Scientist: The surface our nanobody covers combines helices with a neighboring strand near the start of the target, a RelE/StbE family addiction module toxin from Coriobacteriales.

The target sequence is: MFEIKVEAQFKVDYKRTMRMHPQLKSEFKAAVAELVAHGSLPAEYGAHELSNPGGNYNGHIDFHLSDGLVDVVVLYLPHKTNPMIRLVRMGTHQELFQGPLG

The starting nanobody is: EVQLVESGGGVVQPGGSLRLSCAASGFTVSTAFVYWYRQAAGIERELIASIISPDFSKYVDSVKGRFTISRDNSENTMYLQMNSLRAEDTGLYYCAKGDLEIRSDNRLVFVPEYWGQGTLVTVSS

Predicted starting complex, target first:
Amino acid sequence: MFEIKVEAQFKVDYKRTMRMHPQLKSEFKAAVAELVAHGSLPAEYGAHELSNPGGNYNGHIDFHLSDGLVDVVVLYLPHKTNPMIRLVRMGTHQELFQGPLG
Amino acid sequence: EVQLVESGGGVVQPGGSLRLSCAASGFTVSTAFVYWYRQAAGIERELIASIISPDFSKYVDSVKGRFTISRDNSENTMYLQMNSLRAEDTGLYYCAKGDLEIRSDNRLVFVPEYWGQGTLVTVSS
């Protein structure tokens, strides 16, 4: 089993996102359960590693939650050697990638 | 609105078998973190089995190889198959549903939040 830790900014992102899109909460819980069990996600979550050298989130893994109307991205970073995953950010693509970085 | 209703308890001889059922409403068993607990008289509830994800279940050592947790998603029901029953398995059996909690040390964990009323299993000759 994997331990899940959250970063301080993720807590802020999570509160905002679930206030705005509460219908995504159950899909998020299912994704977390898969991460706890396997440290990875089934293919339907669209998880992939970000590869943008020099970018803020290079090497992070993202996955998607969607209700057909809104698409929310979750960014996480697995530990290299320990069964641990850090949740880093959550939000729409515009919220995470279009504004000033950092 | 979340409800869990256990059934299938009864009196059985040592070495016998029972299958417990947990009918769920207000949530989908296939996407939830779900548990079986038991409670013997005078003792705190003990976690005995859980389904963590569709293909990952966990058991306490005292029931490994004897008990099997499973589910039927079409009936939204979880089961506990109990074989090779012993007197020490006597107790009240509860199913439970977890929910997410962020702990003060920033761990994100599932904790049991909703409980059934329990079904009694008595193992005696």
């Amino acid at each position: 089993m994997f331990e899940i830790k959250v970063e301080a900014q993720f807590k802020v992102d999570y509160k905002r996102t679930m206030r705005m899109h509460p219908q995504l909460k159950s899909e998020f819980k299912a994704a977390v359960a898969e991460l706890v069990a396997h440290g990875s996600l089934p293919a339907e979550y669209g998880a992939h590693e970000l590869s943008n050298p020099g970018g803020n989130y290079n090497g992070h893994i993202d996955f998607h939650l969607s209700d057909g109307l809104v698409d929310v991205v979750v960014l996480y970073l697995p530990h290299k050697t320990n069964p641990m995953i850090r949740l880093v950010r959550m939000g729409t693509h515009q919220e995470l990638f279009q504004g000033p970085l950092g | 609105e979340v409800q869990l209703v256990e059934s299938g308890g009864g009196v059985v001889q040592p070495g016998g078998s029972l299958r417990l059922s947990c009918a769920a409403s207000g949530f989908t068993v296939s996407t939830a973190f779900v548990y079986w607990y038991r409670q013997a008289a005078g003792i705190e509830r003990e976690l005995i089995a859980s389904i963590i994800s569709p293909d990952f279940s966990k058991y306490v050592d005292s029931v490994k190889g004897r008990f099997t947790i499973s589910r039927d998603n079409s009936e939204n029901t979880m089961y506990l198959q109990m074989n090779s029953l012993r007197a020490e398995d006597t107790g009240l059996y509860y199913c439970a549903k977890g929910d997410l909690e962020i702990r003060s040390d920033n761990r994100l964990v599932f904790v049991p939040e909703y409980w059934g009323q329990g079904t009694l299993v008595t193992v005696s000759s």

Colleague: Every structure and effect on binding here is computed, not measured. Numbering runs sequentially along each chain, without an antibody scheme.

Scientist: The first round changes the binder by Phe56→Pro/Leu100→Tyr. Phe56 in CDR2 rests on target Met1 and Ala37, and Leu100 in CDR3 on target Phe28, Lys29 and Val32. What happens?

Colleague: Predicted affinity decreases sharply, and no reliable binding arrangement emerges. Proline may distort CDR2, or tyrosine may crowd the helix; their effects cannot be separated.

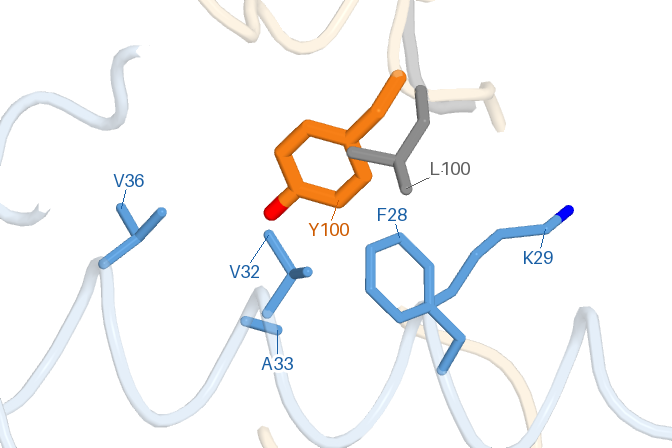
Leu100→Tyr near target Phe28, Lys29 and Val32, with the old side chain gray, the new orange and target residues blue. These views use one predicted model apiece and draw its polar contacts as dashes; a bond that most other predictions lack is treated as absent in the text.

Scientist: Back on the starting design, what about Ser53→Asn/Asp105→Glu? Ser53 hydrogen-bonds to target His38, while Asp105 only grazes target Lys5.

Colleague: This variant is predicted to bind worse. Asn53 bonds to target Glu34 instead, and Glu105 stays peripheral. Binder Asp55 also loses its bond to His38, so releasing that histidine may be the cost.

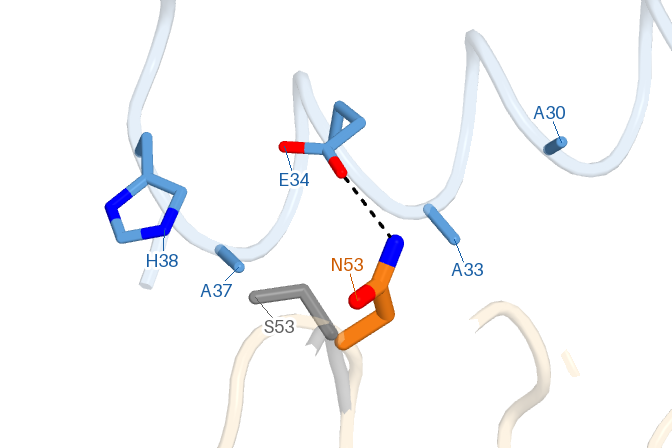
Ser53→Asn beside target Glu34 and His38.

Scientist: And Ile102→Arg/Asp105→Tyr, both in CDR3? Ile102 lies against target Val6 and Lys11, with Asp105 skimming Lys5.

Colleague: The pair is computed to be strongly unfavorable, leaving the binder's placement uncertain. Arginine near the target's positive Lys11 could be repelled, though the tyrosine may contribute.

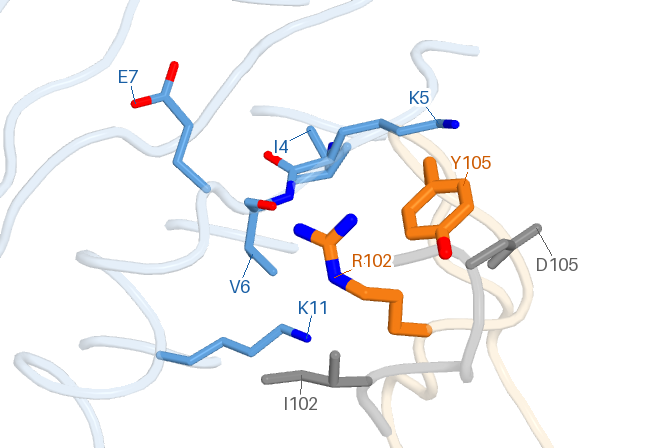
Ile102→Arg/Asp105→Tyr laid onto the earlier design's pose, near target Lys5, Val6 and Lys11.

Scientist: Next is Ser53→Val/Lys58→Glu in CDR2. Ser53 has its bond to target His38, and Lys58 touches target Met1.

Colleague: Predicted affinity increases, making this the running best. Val53 packs against target Ala33, Glu34 and Ala37, while Glu58 still touches Met1. The helix's alanines plausibly suit a small nonpolar partner, but either replacement could be responsible.

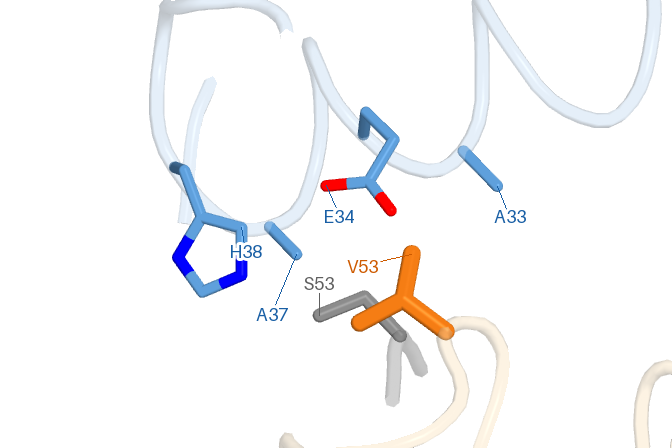
Ser53→Val beside target Ala33, Glu34, Ala37 and His38.

Scientist: On that background, what does Arg107→Tyr/Phe110→Leu do? In CDR3, Arg107 lies across target Glu3 and Lys5, and Phe110 against target Val32, Ala33 and Val36.

Colleague: It is predicted to bind better, and both replacements carry forward. Tyr107 keeps the same strand partners, and Leu110 covers Ala33 and Val36. Removing a positive charge beside Lys5 may help, or leucine may fit the helix more comfortably.

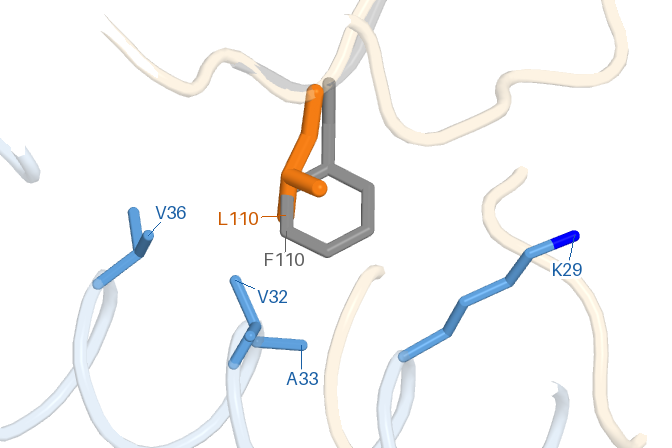
Phe110→Leu near target Val32, Ala33 and Val36.

Scientist: How about Ile52→Tyr alone? In the running best, this CDR2 isoleucine touches target Ala33.

Colleague: That is computed to be unfavorable. Tyr52 meets target Val36, and nearby CDR2 residues gain contacts, but binder Leu110 loses Ala33. The ring may disturb how the two loops share this helix.

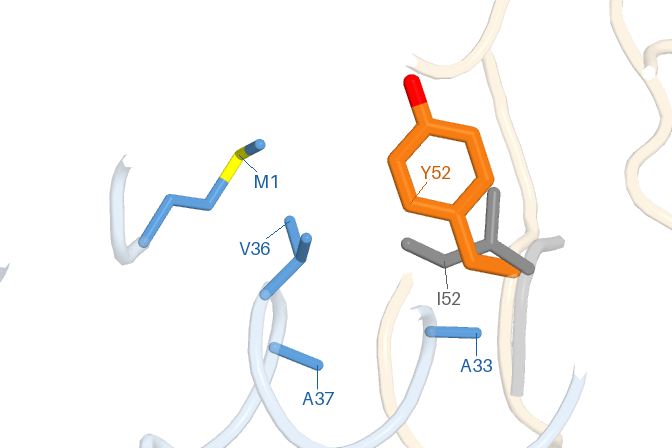
Ile52→Tyr near target Ala33, Val36 and Ala37.

Scientist: Then comes Val53→Thr/Leu100→Arg. Val53 covers target Ala33, Glu34 and Ala37; Leu100 covers target Phe28, Lys29 and Val32.

Colleague: There is a large decrease in predicted affinity, with no dependable pose. Arginine would bring charge into a largely nonpolar patch beside Lys29, and threonine adds polarity against the alanines. Either could hurt.

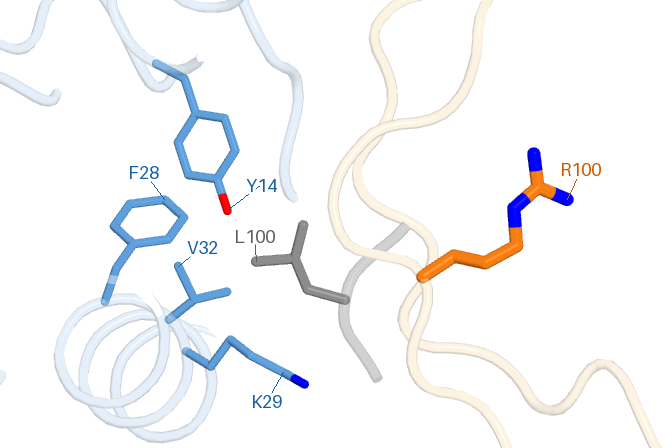
Leu100→Arg near target Tyr14, Phe28, Lys29 and Val32.

Scientist: What of Ile52→Met, again replacing the side chain on target Ala33?

Colleague: It is predicted to bind far worse. Met52 reaches target Met1 and Val36, while binder Val53 loses target Ala37. Since methionine is also hydrophobic, isoleucine's compact, branched shape probably matters.

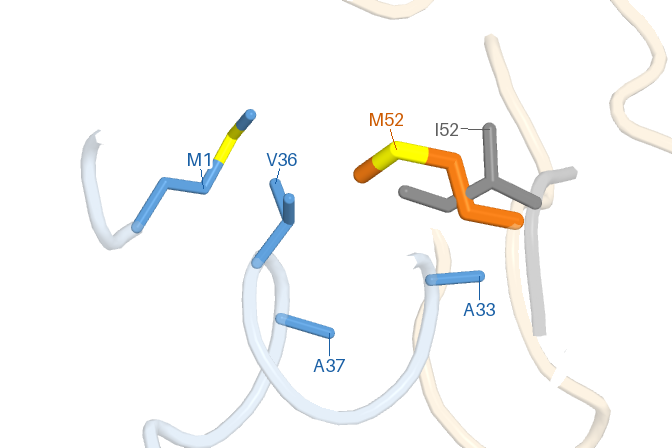
Ile52→Met near target Met1, Ala33, Val36 and Ala37.

Scientist: Consider Leu100→Val/Ile102→Phe. Leu100 sits on target Phe28, Lys29 and Val32, and Ile102 now on target Lys11 and Tyr14.

Colleague: Predicted affinity is about unchanged, so the running best stays. Val100 gives up Phe28, which binder Leu108 picks up, and Phe102 adds target Val6 and Phe10. Both replacements may be tolerated, or a gain may offset a loss.

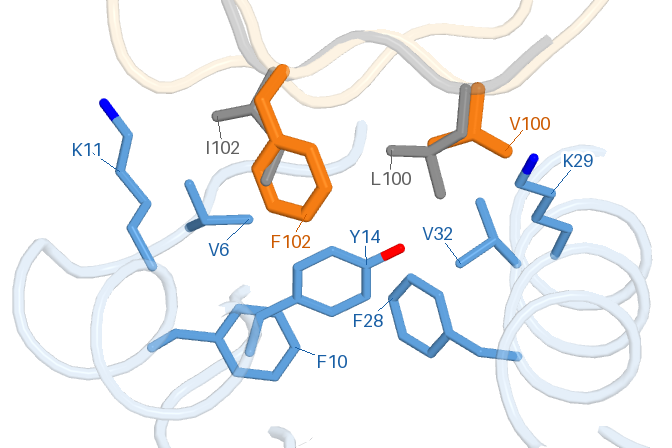
Leu100→Val/Ile102→Phe among target Val6, Phe10, Lys11, Tyr14, Phe28 and Val32.

Scientist: What follows from Leu110→Asn, where leucine meets target Ala33 and Val36?

Colleague: Predicted affinity decreases steeply. Asn110 finds no lasting partner, binder Phe33 loses target Lys29, and binder Leu108 loses target Val6. A polar amide seems a poor substitute on this nonpolar helix face, despite its similar size.

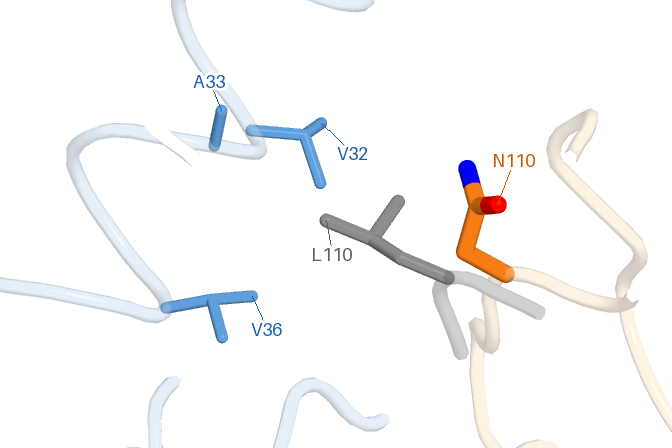
Leu110→Asn beside target Val32, Ala33 and Val36.

Scientist: And Leu100→Asn, at the contact with target Phe28, Lys29 and Val32?

Colleague: It is computed to be highly unfavorable, and the binder cannot be placed with confidence. This round isolates position 100, suggesting that it needs hydrophobic packing. Burying an amide without hydrogen-bond partners is generally costly.

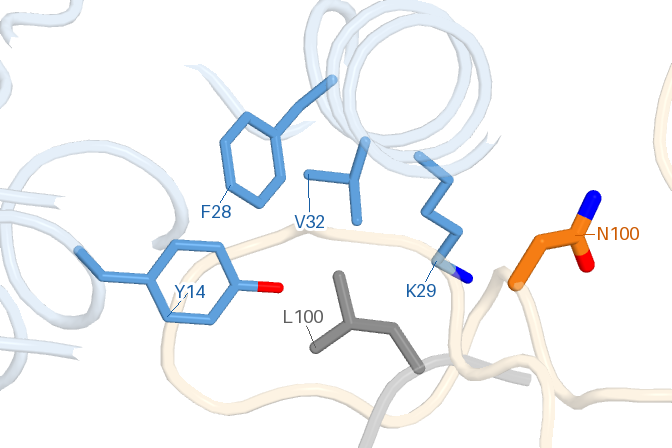
Leu100→Asn laid onto the earlier design's pose, near target Phe28, Lys29 and Val32.

Scientist: Now Asp99→Val/Tyr107→His, in CDR3. Asp99 forms a salt bridge with target Lys29, and Tyr107 rests on target Glu3 and Lys5.

Colleague: The variant is predicted to bind worse. His107 retains both partners and adds a hydrogen bond to Glu3, but Val99 has no persistent contact. Losing the salt bridge is a likely cause, though it is not isolated.

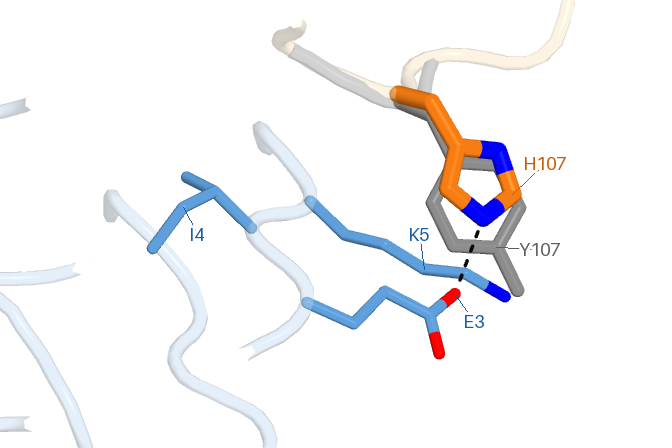
Tyr107→His beside target Glu3, Ile4 and Lys5.

Scientist: How does Ile102→Leu fare, with isoleucine against target Lys11 and Tyr14?

Colleague: It is predicted to bind about equally well and is not kept. Leu102 trades Tyr14 for target Val6 while retaining Lys11. This site apparently accepts more than one hydrophobic shape.

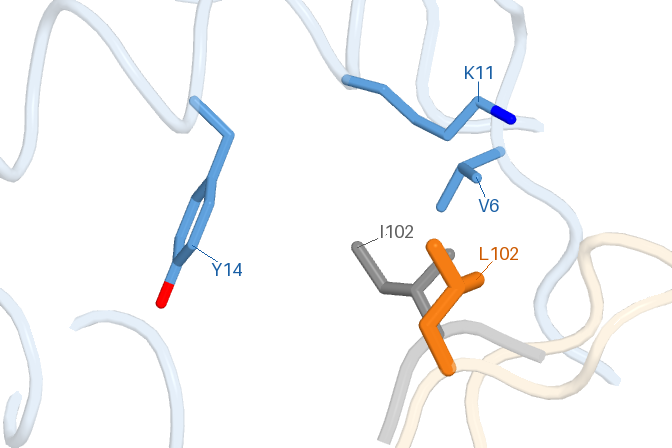
Ile102→Leu near target Val6, Lys11 and Tyr14.

Scientist: What about Val111→Pro? This CDR3 valine has no consistent contact with the target.

Colleague: Predicted affinity increases, and proline joins the running best. It makes no consistent contact either, although binder Leu108 gains target Phe28. That contact also appears in variants that do not improve, so it cannot explain the result alone. Proline's restricted backbone may steady the loop.

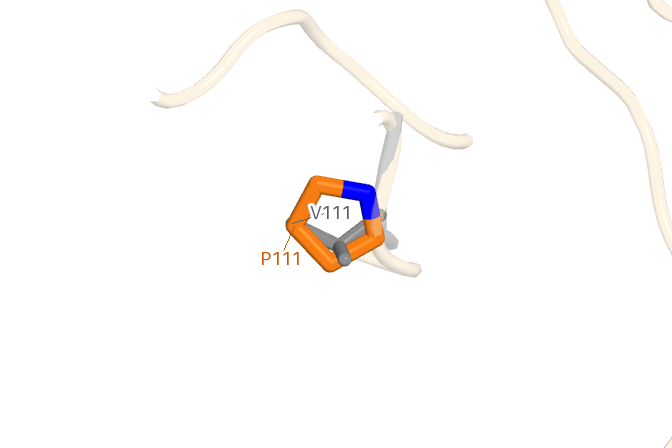
Val111→Pro, with no target residue close enough to be drawn.

Scientist: From there, take Val53→Tyr/Leu110→Tyr. Val53 meets target Ala33, Glu34 and Ala37, and Leu110 meets target Ala33 and Val36.

Colleague: Together they are computed to be very unfavorable. Tyr53 keeps only Glu34, while Tyr110 shifts to target Val32 and hydrogen-bonds to the backbone of target Lys29. Binder Ile52 also loses Ala33. The rings may be too bulky together for close packing around that alanine.

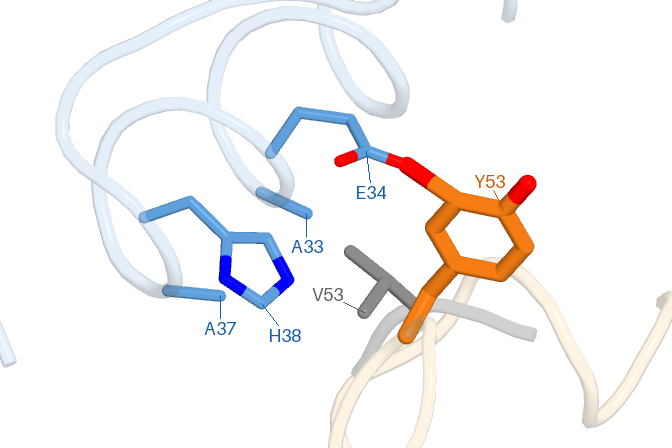
Val53→Tyr beside target Ala33, Glu34, Ala37 and His38.

Scientist: And Phe33→Gly/Ile52→Val? Binder Phe33, in CDR1, touches target Lys29 and Ala33, while Ile52 now spans target Ala33, Val36 and Ala37.

Colleague: This design is predicted to bind much worse. Gly33 has no stable contact, Val52 retains only Ala33, and binder Lys97 ends up near the like charge of target Lys29. Shrinking both side chains probably leaves the helix poorly covered, with each one's share unknown.

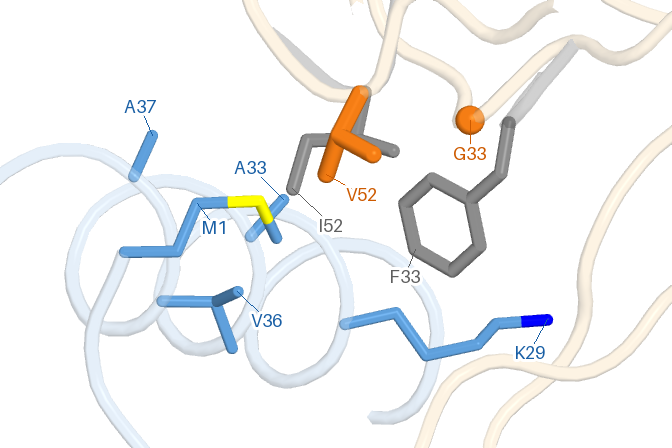
Phe33→Gly/Ile52→Val near target Lys29, Ala33, Val36 and Ala37.

Scientist: Which design comes out best overall?

Colleague: The one carrying Ser53→Val/Lys58→Glu/Arg107→Tyr/Phe110→Leu/Val111→Pro. It is predicted to bind far better than the start, with a confidently modelled interface.

Its sequence is: EVQLVESGGGVVQPGGSLRLSCAASGFTVSTAFVYWYRQAAGIERELIASIIVPDFSEYVDSVKGRFTISRDNSENTMYLQMNSLRAEDTGLYYCAKGDLEIRSDNYLVLPPEYWGQGTLVTVSS

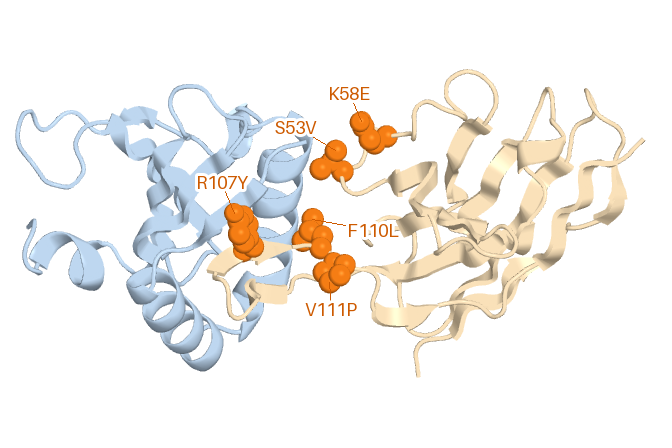
The whole final complex, with the target pale blue, the binder pale orange and side chains that differ from the start as orange spheres.

Scientist: So what does this target want from a binder?

Colleague: The predictions favor compact hydrophobic side chains along the target helix from Phe28 to Ala37: binder Ile52, Val53, Leu100 and Leu110. Beside them, binder Phe33 supplies an aromatic ring, and Asp99 offers a negative charge to target Lys29.

Along the strand, binder Asn106 and Leu108 make backbone hydrogen bonds with target Val6 and Ile4, respectively, while binder Tyr107 covers target Glu3 and Lys5. Binder position 102 accepts isoleucine or leucine, and proline is favored at 111.

The predictions argue against asparagine at binder positions 100 and 110, and against methionine or tyrosine at 52. Less certainly, because those replacements come in pairs, they discourage arginine at 100 or 102, tyrosine at 53, 100 or 110, and removing the ring at 33 or the charge at 99.